# Substitutions in an antibody Fv directed at RelE

The target was the bacterial addiction module toxin RelE.

Target sequence: MVMYKLDFSGQGKKCLQLLDREIGQRIFDKLKWLIENVGSVEHLQLKGKYSGLYKLKVGAYRVIYEIDHNKKVITVHKIGHRRDIYK

Starting Fv, numbered sequentially along each chain: VH: QVQLVQSGAEVKKPGSSVKVSCKASGGSIRNYPISWVRQAPGQGLEWMGGIIAFINLDNYAQKFQGRVTITADESTSTAYMELSSLRSEDTAVYYCARASSSSGKPIGPGGAGLEIWGQGTTVTVSS VL: QSALTQPASVSASPGQSITISCTGTSSDVKKLLGVSWYQQHPGKAPKLLIFDVSKRPSGVSHRFSGSKSGNTASLTISGLQAEDEADYYCASALNNTTLVFGTGTKVTVL

Modelled complex:
Amino acid sequence: MVMYKLDFSGQGKKCLQLLDREIGQRIFDKLKWLIENVGSVEHLQLKGKYSGLYKLKVGAYRVIYEIDHNKKVITVHKIGHRRDIYK
Amino acid sequence: QVQLVQSGAEVKKPGSSVKVSCKASGGSIRNYPISWVRQAPGQGLEWMGGIIAFINLDNYAQKFQGRVTITADESTSTAYMELSSLRSEDTAVYYCARASSSSGKPIGPGGAGLEIWGQGTTVTVSS
Amino acid sequence: QSALTQPASVSASPGQSITISCTGTSSDVKKLLGVSWYQQHPGKAPKLLIFDVSKRPSGVSHRFSGSKSGNTASLTISGLQAEDEADYYCASALNNTTLVFGTGTKVTVL
Repeated sequence: MVMYKLDFSGQGKKCLQLLDREIGQRIFDKLKWLIENVGSVEHLQLKGKYSGLYKLKVGAYRVIYEIDHNKKVITVHKIGHRRDIYK
Repeated sequence: QVQLVQSGAEVKKPGSSVKVSCKASGGSIRNYPISWVRQAPGQGLEWMGGIIAFINLDNYAQKFQGRVTITADESTSTAYMELSSLRSEDTAVYYCARASSSSGKPIGPGGAGLEIWGQGTTVTVSS
Repeated sequence: QSALTQPASVSASPGQSITISCTGTSSDVKKLLGVSWYQQHPGKAPKLLIFDVSKRPSGVSHRFSGSKSGNTASLTISGLQAEDEADYYCASALNNTTLVFGTGTKVTVL
């Protein structure tokens, strides 16, 4: 079992700071699950502007992330409501 | 039960840096927020910043941004706080403190409910 | 100064109840969503009394209770005892990654 580490870009950290506490906690819990299950998760790939990145669904919210399999790091780039995040 | 043991007192000159350690015994620091809090003589408590080592998430109070670095070494169960460009007003007792699962679920290093405290480290900055 | 204001001191006789307020500035009202309270005796590290506004950690007396209304949190100490003489601090998460402490309150038991 390979342990991945989580990292946040400057924008990703800013997004986390601005979330409602309850939504932020749900996203944090799901991110913890993600890094513990990287090999078994079907990572949902994004297209267009975000090509090469992935999305994680947390209720009505989305986390846009990057995977570096060599360094075993997942980097969170953006968090937001599905209605707004791809703009 | 988890205890936090801090490094010893330090006397420093203005312009230098200090690095205080905070070692957890009886448990891990990996999954819990570790905060650094200081208290100048006769003054109140002041949150400096914190870290969750498992997810490499650190953050700092605006007042200390650019001067403080908080890190963790999971292999030794030790957190560190380094404060640079020291001034006389940085003279204080510096505490590390750990949140616990029973104090709510703080998302990041600024979560409330600091349940376990180190003994404090006195840092004196004098010319 | 601190975004959380507390009275500088409060005093009462043994057996009485006291309440310590912790008031956020109007621009920071949301920042009281995760209020905690700490007791500090001279020369000692702080001790957590209340977290998440009103919850007590295991081992903390039921004489300590917390509440919140608007941008003001309150700590109530009922049945005041000599050992309750200490400094008391509130703290709140201002956002998901930032904490701030209140200005502190000296409690004197007469």

All structures and outcomes came from computational prediction, and none was confirmed by experiment.

## Variant 1

Heavy-chain Arg30→Asn + light-chain Gly34→Ser + light-chain Asn96→Phe replaced residues that, respectively, grazed target Met3, grazed target Arg21 and hydrogen-bonded to the backbone of target Leu16 and Leu19. The predicted grip stayed about the same, so the starting design remained the parent. Ser34 packed on target Arg21, and Phe96 on target Leu16, Gly24, Gln25 and Phe28. Lost hydrogen bonds to target Leu16 and Gln17 may have offset the added packing.

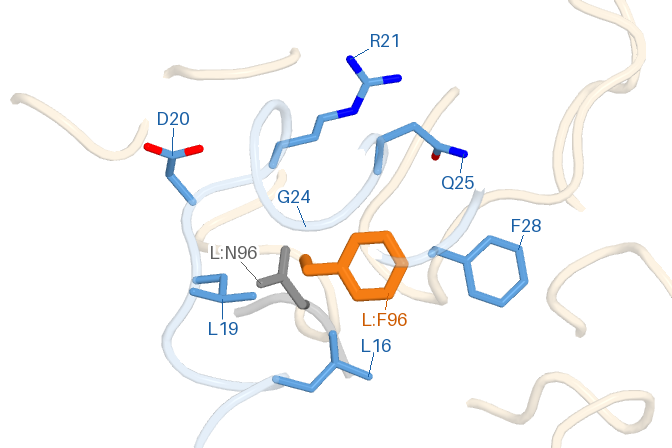
Light-chain Asn96→Phe near target Leu16, Leu19 and Phe28, with the old side chain gray, the new one orange and target residues blue. These views use one predicted model apiece and draw its polar contacts as dashes; a bond that most other predictions lack is treated as absent in the text.

## Variant 2

Heavy-chain Phe54→Ser removed a ring that lay against target Met3, Lys32 and Ile35. The swap left an about equally good predicted binder and was not kept. Serine only brushed target Ile35, suggesting that the ring's packing had contributed little.

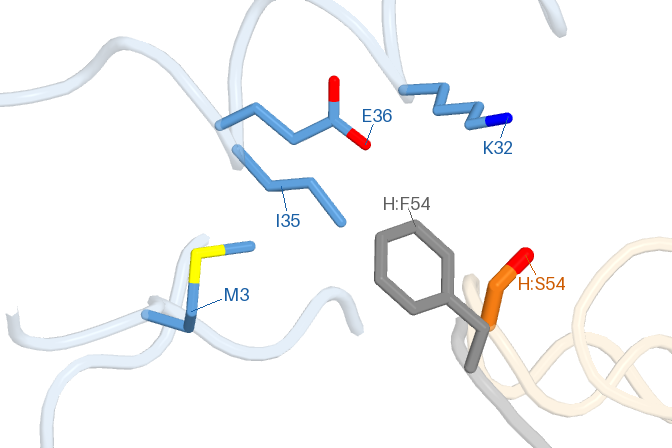
Heavy-chain Phe54→Ser beside target Met3, Lys32 and Ile35.

## Variant 3

Light-chain Leu33→Arg changed a residue in faint contact with target Arg21. Calculations indicated it was roughly neutral toward complex formation, and the parent stood. The arginine made equally little contact, which may explain why the like charges carried no evident penalty.

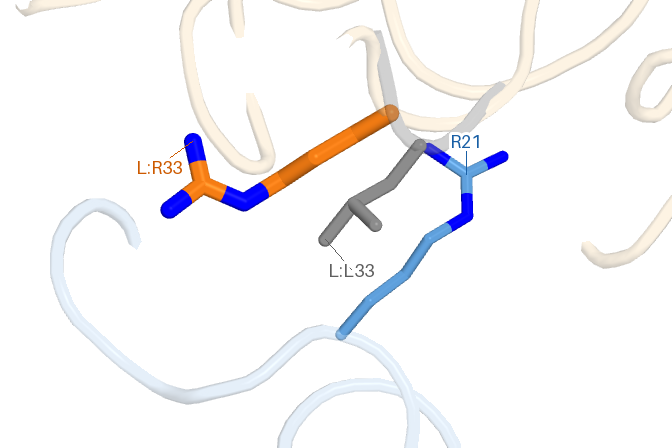
Light-chain Leu33→Arg near target Arg21.

## Variant 4

This variant combined heavy-chain Asp58→Thr + heavy-chain Lys105→Gln + light-chain Thr97→Gly. Asp58 had formed a salt bridge with target Lys13, Lys105 had skimmed target Gln25 and Asp29, and Thr97 had packed on and hydrogen-bonded to target Gln17. The modelled interaction was weaker than the parent's, and the variant was dropped. No reliable binding arrangement emerged, so blaming the removal of polar contacts remained conjecture.

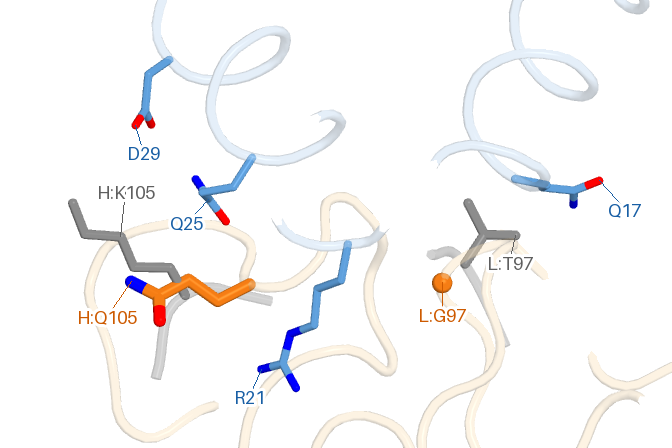
Heavy-chain Lys105→Gln and light-chain Thr97→Gly overlaid on the parent's pose, with target Gln17, Gln25 and Asp29.

## Variant 5

Heavy-chain Ile52→Trp + Ile55→Phe enlarged two CDR-H2 residues resting on target Phe28, the second also on target Leu6. The predicted grip tightened, and this became the parent. Both rings retained those contacts, Phe55 added target Phe8, and heavy-chain Leu57 now reached target Phe28. Aromatic side chains probably covered this hydrophobic patch more fully, although their separate contributions were unknown.

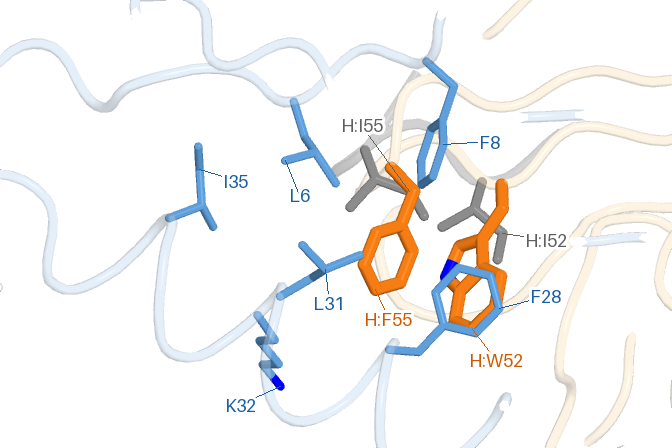
Heavy-chain Ile52→Trp and Ile55→Phe among target Leu6, Phe8 and Phe28.

## Variant 6

Next came heavy-chain Phe54→Gln + Phe55→Val + Asp58→Asn. Phe54 had touched target Lys32 and Ile35, Phe55 had covered target Leu6, Phe8 and Phe28, and Asp58 had paired with target Lys13. The result was a weaker predicted binder and was discarded. Gln54 made little contact, Val55 fell short of target Phe8, and Asn58 held target Lys13 only by a backbone hydrogen bond. Since position 54 had tolerated serine, the other substitutions seemed likelier causes.

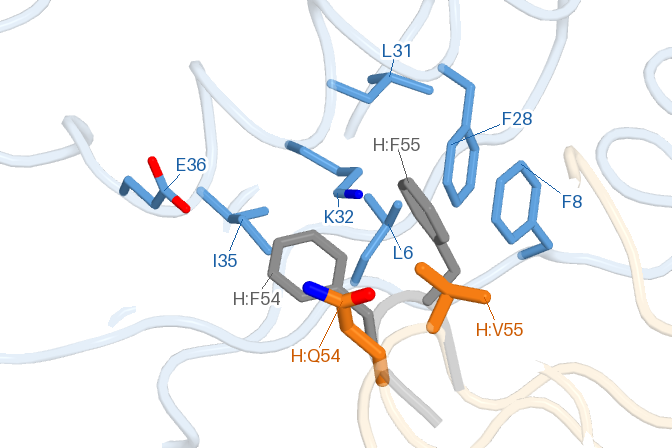
Heavy-chain Phe54→Gln and Phe55→Val near target Phe8, Phe28, Lys32 and Ile35.

## Variant 7

In heavy-chain Asn31→Ser + Leu57→Pro + Gly108→Ala, the outer two positions had only grazed target Lys32 and Phe28, respectively, whereas Leu57 had nestled against target Phe8, Lys13, Leu16 and Phe28. Calculations indicated that the set strongly disfavored complex formation, and it was rejected. The complex could not be placed with confidence. Proline was a plausible but unproven cause, since it shortens the side chain and constrains the backbone.

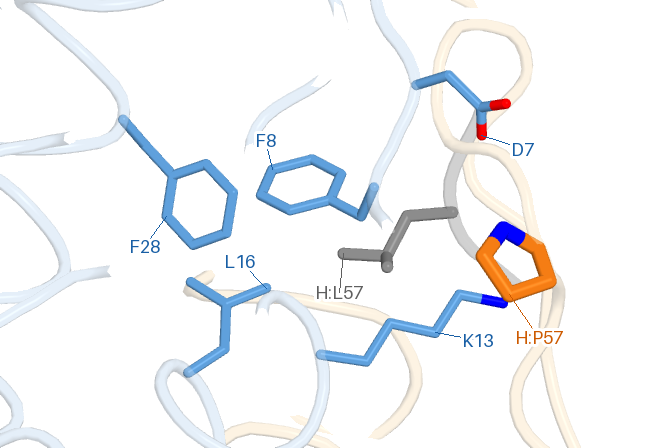
Heavy-chain Leu57→Pro overlaid on the parent's pose, with target Phe8, Lys13, Leu16 and Phe28.

## Variant 8

Heavy-chain Pro106→Ser + light-chain Ala93→Pro altered residues that lightly touched target Gln25 and Arg21, respectively. The modelled interaction was stronger than the parent's, and both were carried forward. Ser106 packed on target Phe28 and hydrogen-bonded to target Asp29, using donors that proline lacks. Pro93 packed on target Arg21, which gained a backbone hydrogen bond with light-chain Leu33 but lost contact with heavy-chain Ile107. Either substitution could have supplied the benefit.

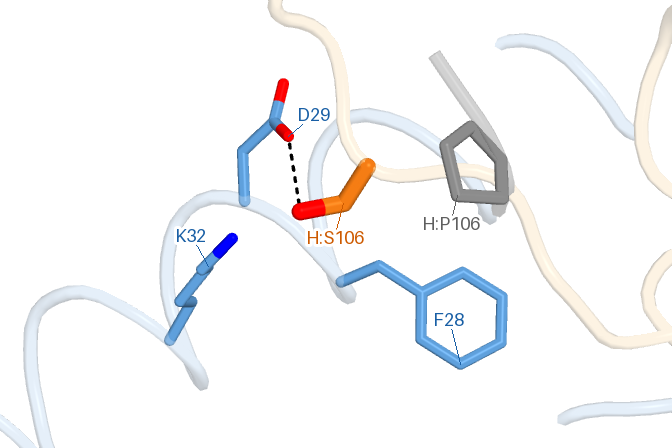
Heavy-chain Pro106→Ser near target Phe28 and Asp29, with the old binder overlaid on the new pose.

## Variant 9

Heavy-chain Leu57→Ile + Lys105→Arg preserved each residue's chemical class. Leu57 had contacted target Phe8, Lys13 and Phe28, while Lys105 had just reached target Asp29. The predicted grip loosened sharply, so the parent was retained. Ile57 lost target Lys13, and Arg105 made a backbone hydrogen bond to target Arg21. Heavy-chain Ser106 and light-chain Leu33 lost their recently gained hydrogen bonds. Isoleucine's different branching or a shift in CDR-H3 might have been responsible.

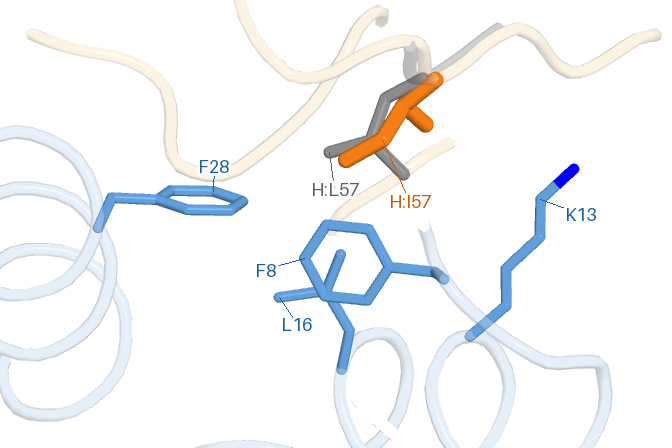
Heavy-chain Leu57→Ile beside target Phe8, Lys13 and Phe28.

## Variant 10

This variant carried heavy-chain Arg30→Met + heavy-chain Lys105→Arg + light-chain Lys31→Arg. Arg30 had no stable contact, Lys105 had brushed target Asp29, and Lys31 had formed a salt bridge with target Asp20. The swaps left a much weaker predicted binder, which was set aside. Met30 and Arg31 made no lasting contact, and Arg105 only skimmed target Gln25. The lost salt bridge may have mattered, though Arg105 had now appeared in two poor variants.

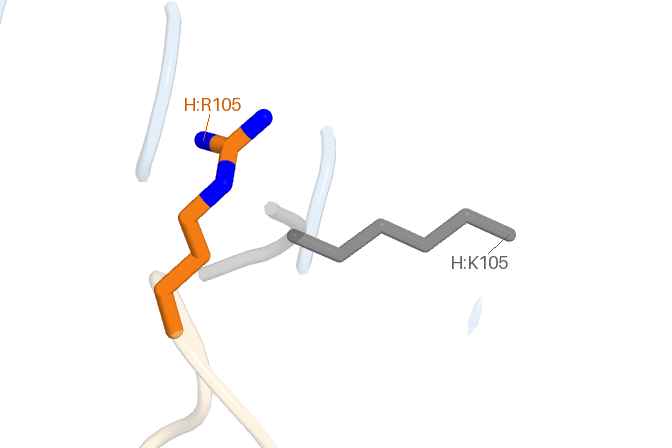
Heavy-chain Lys105→Arg, with the old binder overlaid on the new pose and no target residue close enough to draw.

## Variant 11

Of the residues changed in heavy-chain Asn31→Ser + heavy-chain Ser101→Asp + light-chain Thr97→Leu, only Thr97 had engaged the target steadily, through packing and a hydrogen bond with target Gln17. Calculations indicated that the set favored complex formation, and it became the parent. Leu97 traded that hydrogen bond for broader packing across target Lys13, Leu16 and Gln17, while heavy-chain Trp52 gained target Lys32. Ser31 and Asp101 made no steady contact, making leucine the likeliest contributor, although it was not tested alone.

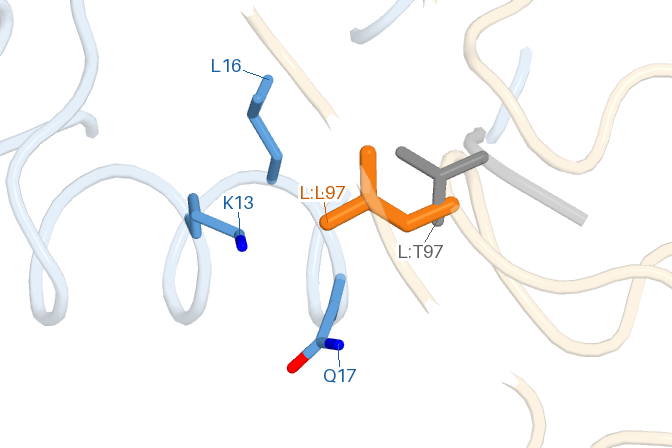
Light-chain Thr97→Leu against target Lys13, Leu16 and Gln17.

## Variant 12

Heavy-chain Phe55→Val + Asp58→Tyr replaced a ring spanning target Leu6, Phe8, Phe28, Leu31 and Lys32, and an acid paired with target Lys13. The modelled interaction was far weaker than the parent's, and neither was kept. Val55 reached only target Leu6 and Phe28, while Tyr58 retained the backbone hydrogen bond without the salt bridge. A new salt bridge between heavy-chain Glu74 and target Lys5 did not compensate. As in variant 6, valine probably underfilled the patch, but the simultaneous loss of Asp58 clouded that reading.

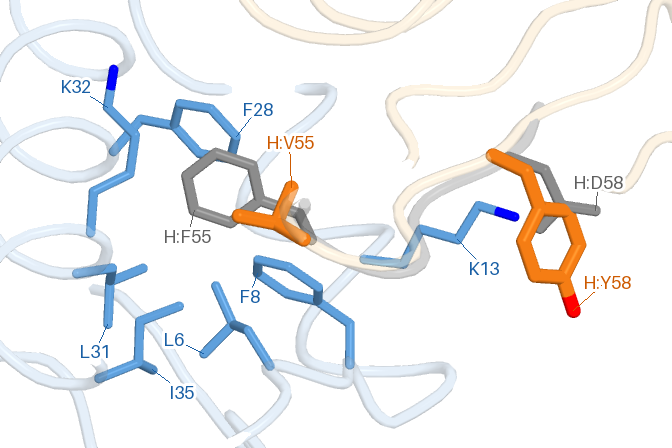
Heavy-chain Phe55→Val and Asp58→Tyr near target Phe8, Lys13, Phe28 and Leu31.

## Variant 13

Heavy-chain Leu57→Phe enlarged the residue seated among target Phe8, Lys13, Leu16 and Phe28. The predicted grip loosened greatly, and leucine stayed. Phenylalanine touched the same residues, but heavy-chain Trp52, Asn56 and Asp58 lost, respectively, packing on target Lys32, a hydrogen bond to target Asp7 and the salt bridge with target Lys13. The ring probably displaced the surrounding loop. Together with the proline and isoleucine variants, this suggested a site shaped for leucine.

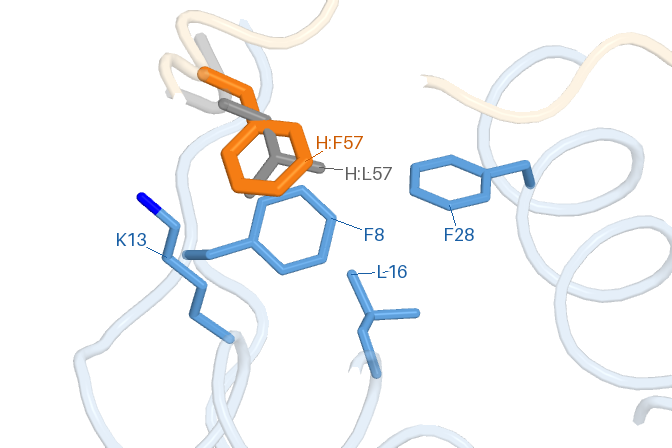
Heavy-chain Leu57→Phe among target Phe8, Lys13, Leu16 and Phe28.

## Variant 14

Light-chain Gly34→Tyr added a side chain where glycine had scarcely met target Arg21. The swap gave a stronger predicted binder and was adopted. Tyr34 packed on that arginine, which also gained a backbone hydrogen bond with light-chain Pro93 and packing from light-chain Asn96. An aromatic face suits arginine's flat, charged end and probably offered more surface than the serine in variant 1. Heavy-chain Asp58 lost its salt bridge, which was thus apparently dispensable here.

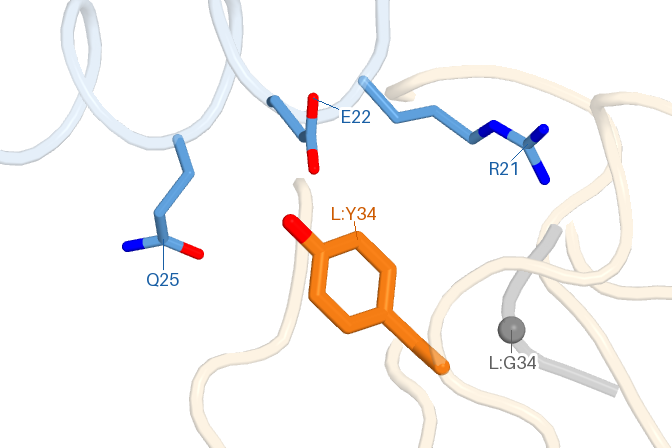
Light-chain Gly34→Tyr beside target Arg21.

## Variant 15

Light-chain Leu97→Pro replaced the side chain lying across target Lys13, Leu16 and Gln17. Calculations indicated that it strongly disfavored complex formation, and the parent stood. No dependable pose was obtained. Proline may have sacrificed leucine's reach or distorted CDR-L3, and glycine here had likewise belonged to a variant without a clear pose.

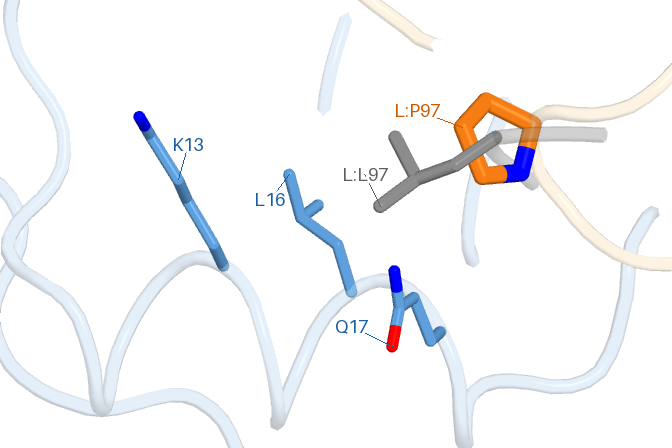
Light-chain Leu97→Pro with target Lys13, Leu16 and Gln17.

## Variant 16

Light-chain Asn96→Lys changed a residue that hydrogen-bonded to the backbone of target Leu16 and Leu19 and packed on target Arg21. The modelled interaction was far weaker than the parent's, and the substitution was rejected. Lysine touched more of the target and kept the bond to Leu19, but lost the one to Leu16. Heavy-chain Trp52 and Phe55 slipped off target Lys32, and light-chain Leu33 off target Arg21, although light-chain Asp52 gained a salt bridge there. Because bulky phenylalanine had been tolerated in variant 1, positive charge beside target Arg21 seemed a likelier problem than size.

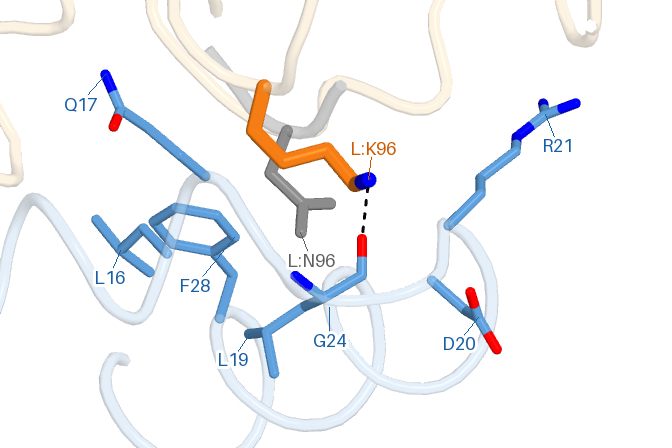
Light-chain Asn96→Lys among target Leu16, Leu19, Asp20 and Arg21.

## The best design and what RelE wanted

Variant 14 was the best overall, with a confidently modelled interface and far better predicted binding than the starting design. It carried heavy-chain Asn31→Ser + Ile52→Trp + Ile55→Phe + Ser101→Asp + Pro106→Ser and light-chain Gly34→Tyr + Ala93→Pro + Thr97→Leu.

Final sequence: VH: QVQLVQSGAEVKKPGSSVKVSCKASGGSIRSYPISWVRQAPGQGLEWMGGIWAFFNLDNYAQKFQGRVTITADESTSTAYMELSSLRSEDTAVYYCARASDSSGKSIGPGGAGLEIWGQGTTVTVSS VL: QSALTQPASVSASPGQSITISCTGTSSDVKKLLYVSWYQQHPGKAPKLLIFDVSKRPSGVSHRFSGSKSGNTASLTISGLQAEDEADYYCASPLNNLTLVFGTGTKVTVL

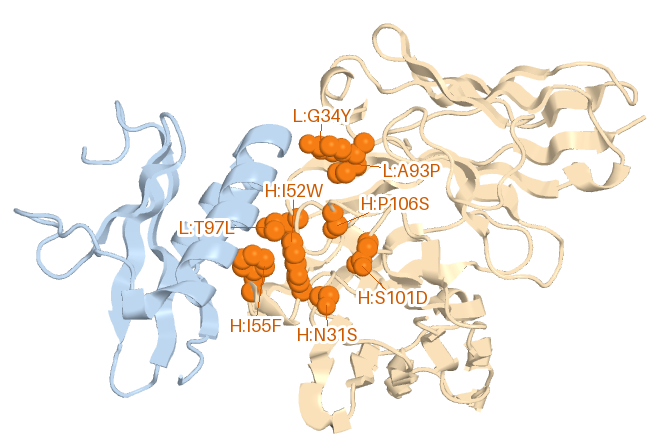
The final complex, with the target pale blue, the binder pale orange and side chains differing from the start as orange spheres.

The predictions favored hydrophobic coverage of target Leu6, Phe8, Leu16 and Phe28, with aromatics at heavy-chain 52 and 55 and leucine at heavy-chain 57. Heavy-chain 54 tolerated a small polar residue. Heavy-chain Asp58 seemed worth keeping, since every variant replacing it fared worse, although it was never changed alone and its salt bridge was absent at the end.

In the light chain, they favored tyrosine at 34 against target Arg21, leucine at 97 across target Lys13, Leu16 and Gln17, and an uncharged residue such as asparagine at 96 to hydrogen-bond with the target backbone. Light-chain Pro93 and heavy-chain Ser106 helped as a pair, though Ser106's contacts were not evident in the final model.

The clearest substitutions to avoid were phenylalanine at heavy-chain 57, lysine at light-chain 96 and proline at light-chain 97. Valine at heavy-chain 55, proline or isoleucine at heavy-chain 57 and arginine at heavy-chain 105 were also disfavored, but only in combinations. Overall, the predictions favored side chains that added packing without disturbing their neighbors' contacts.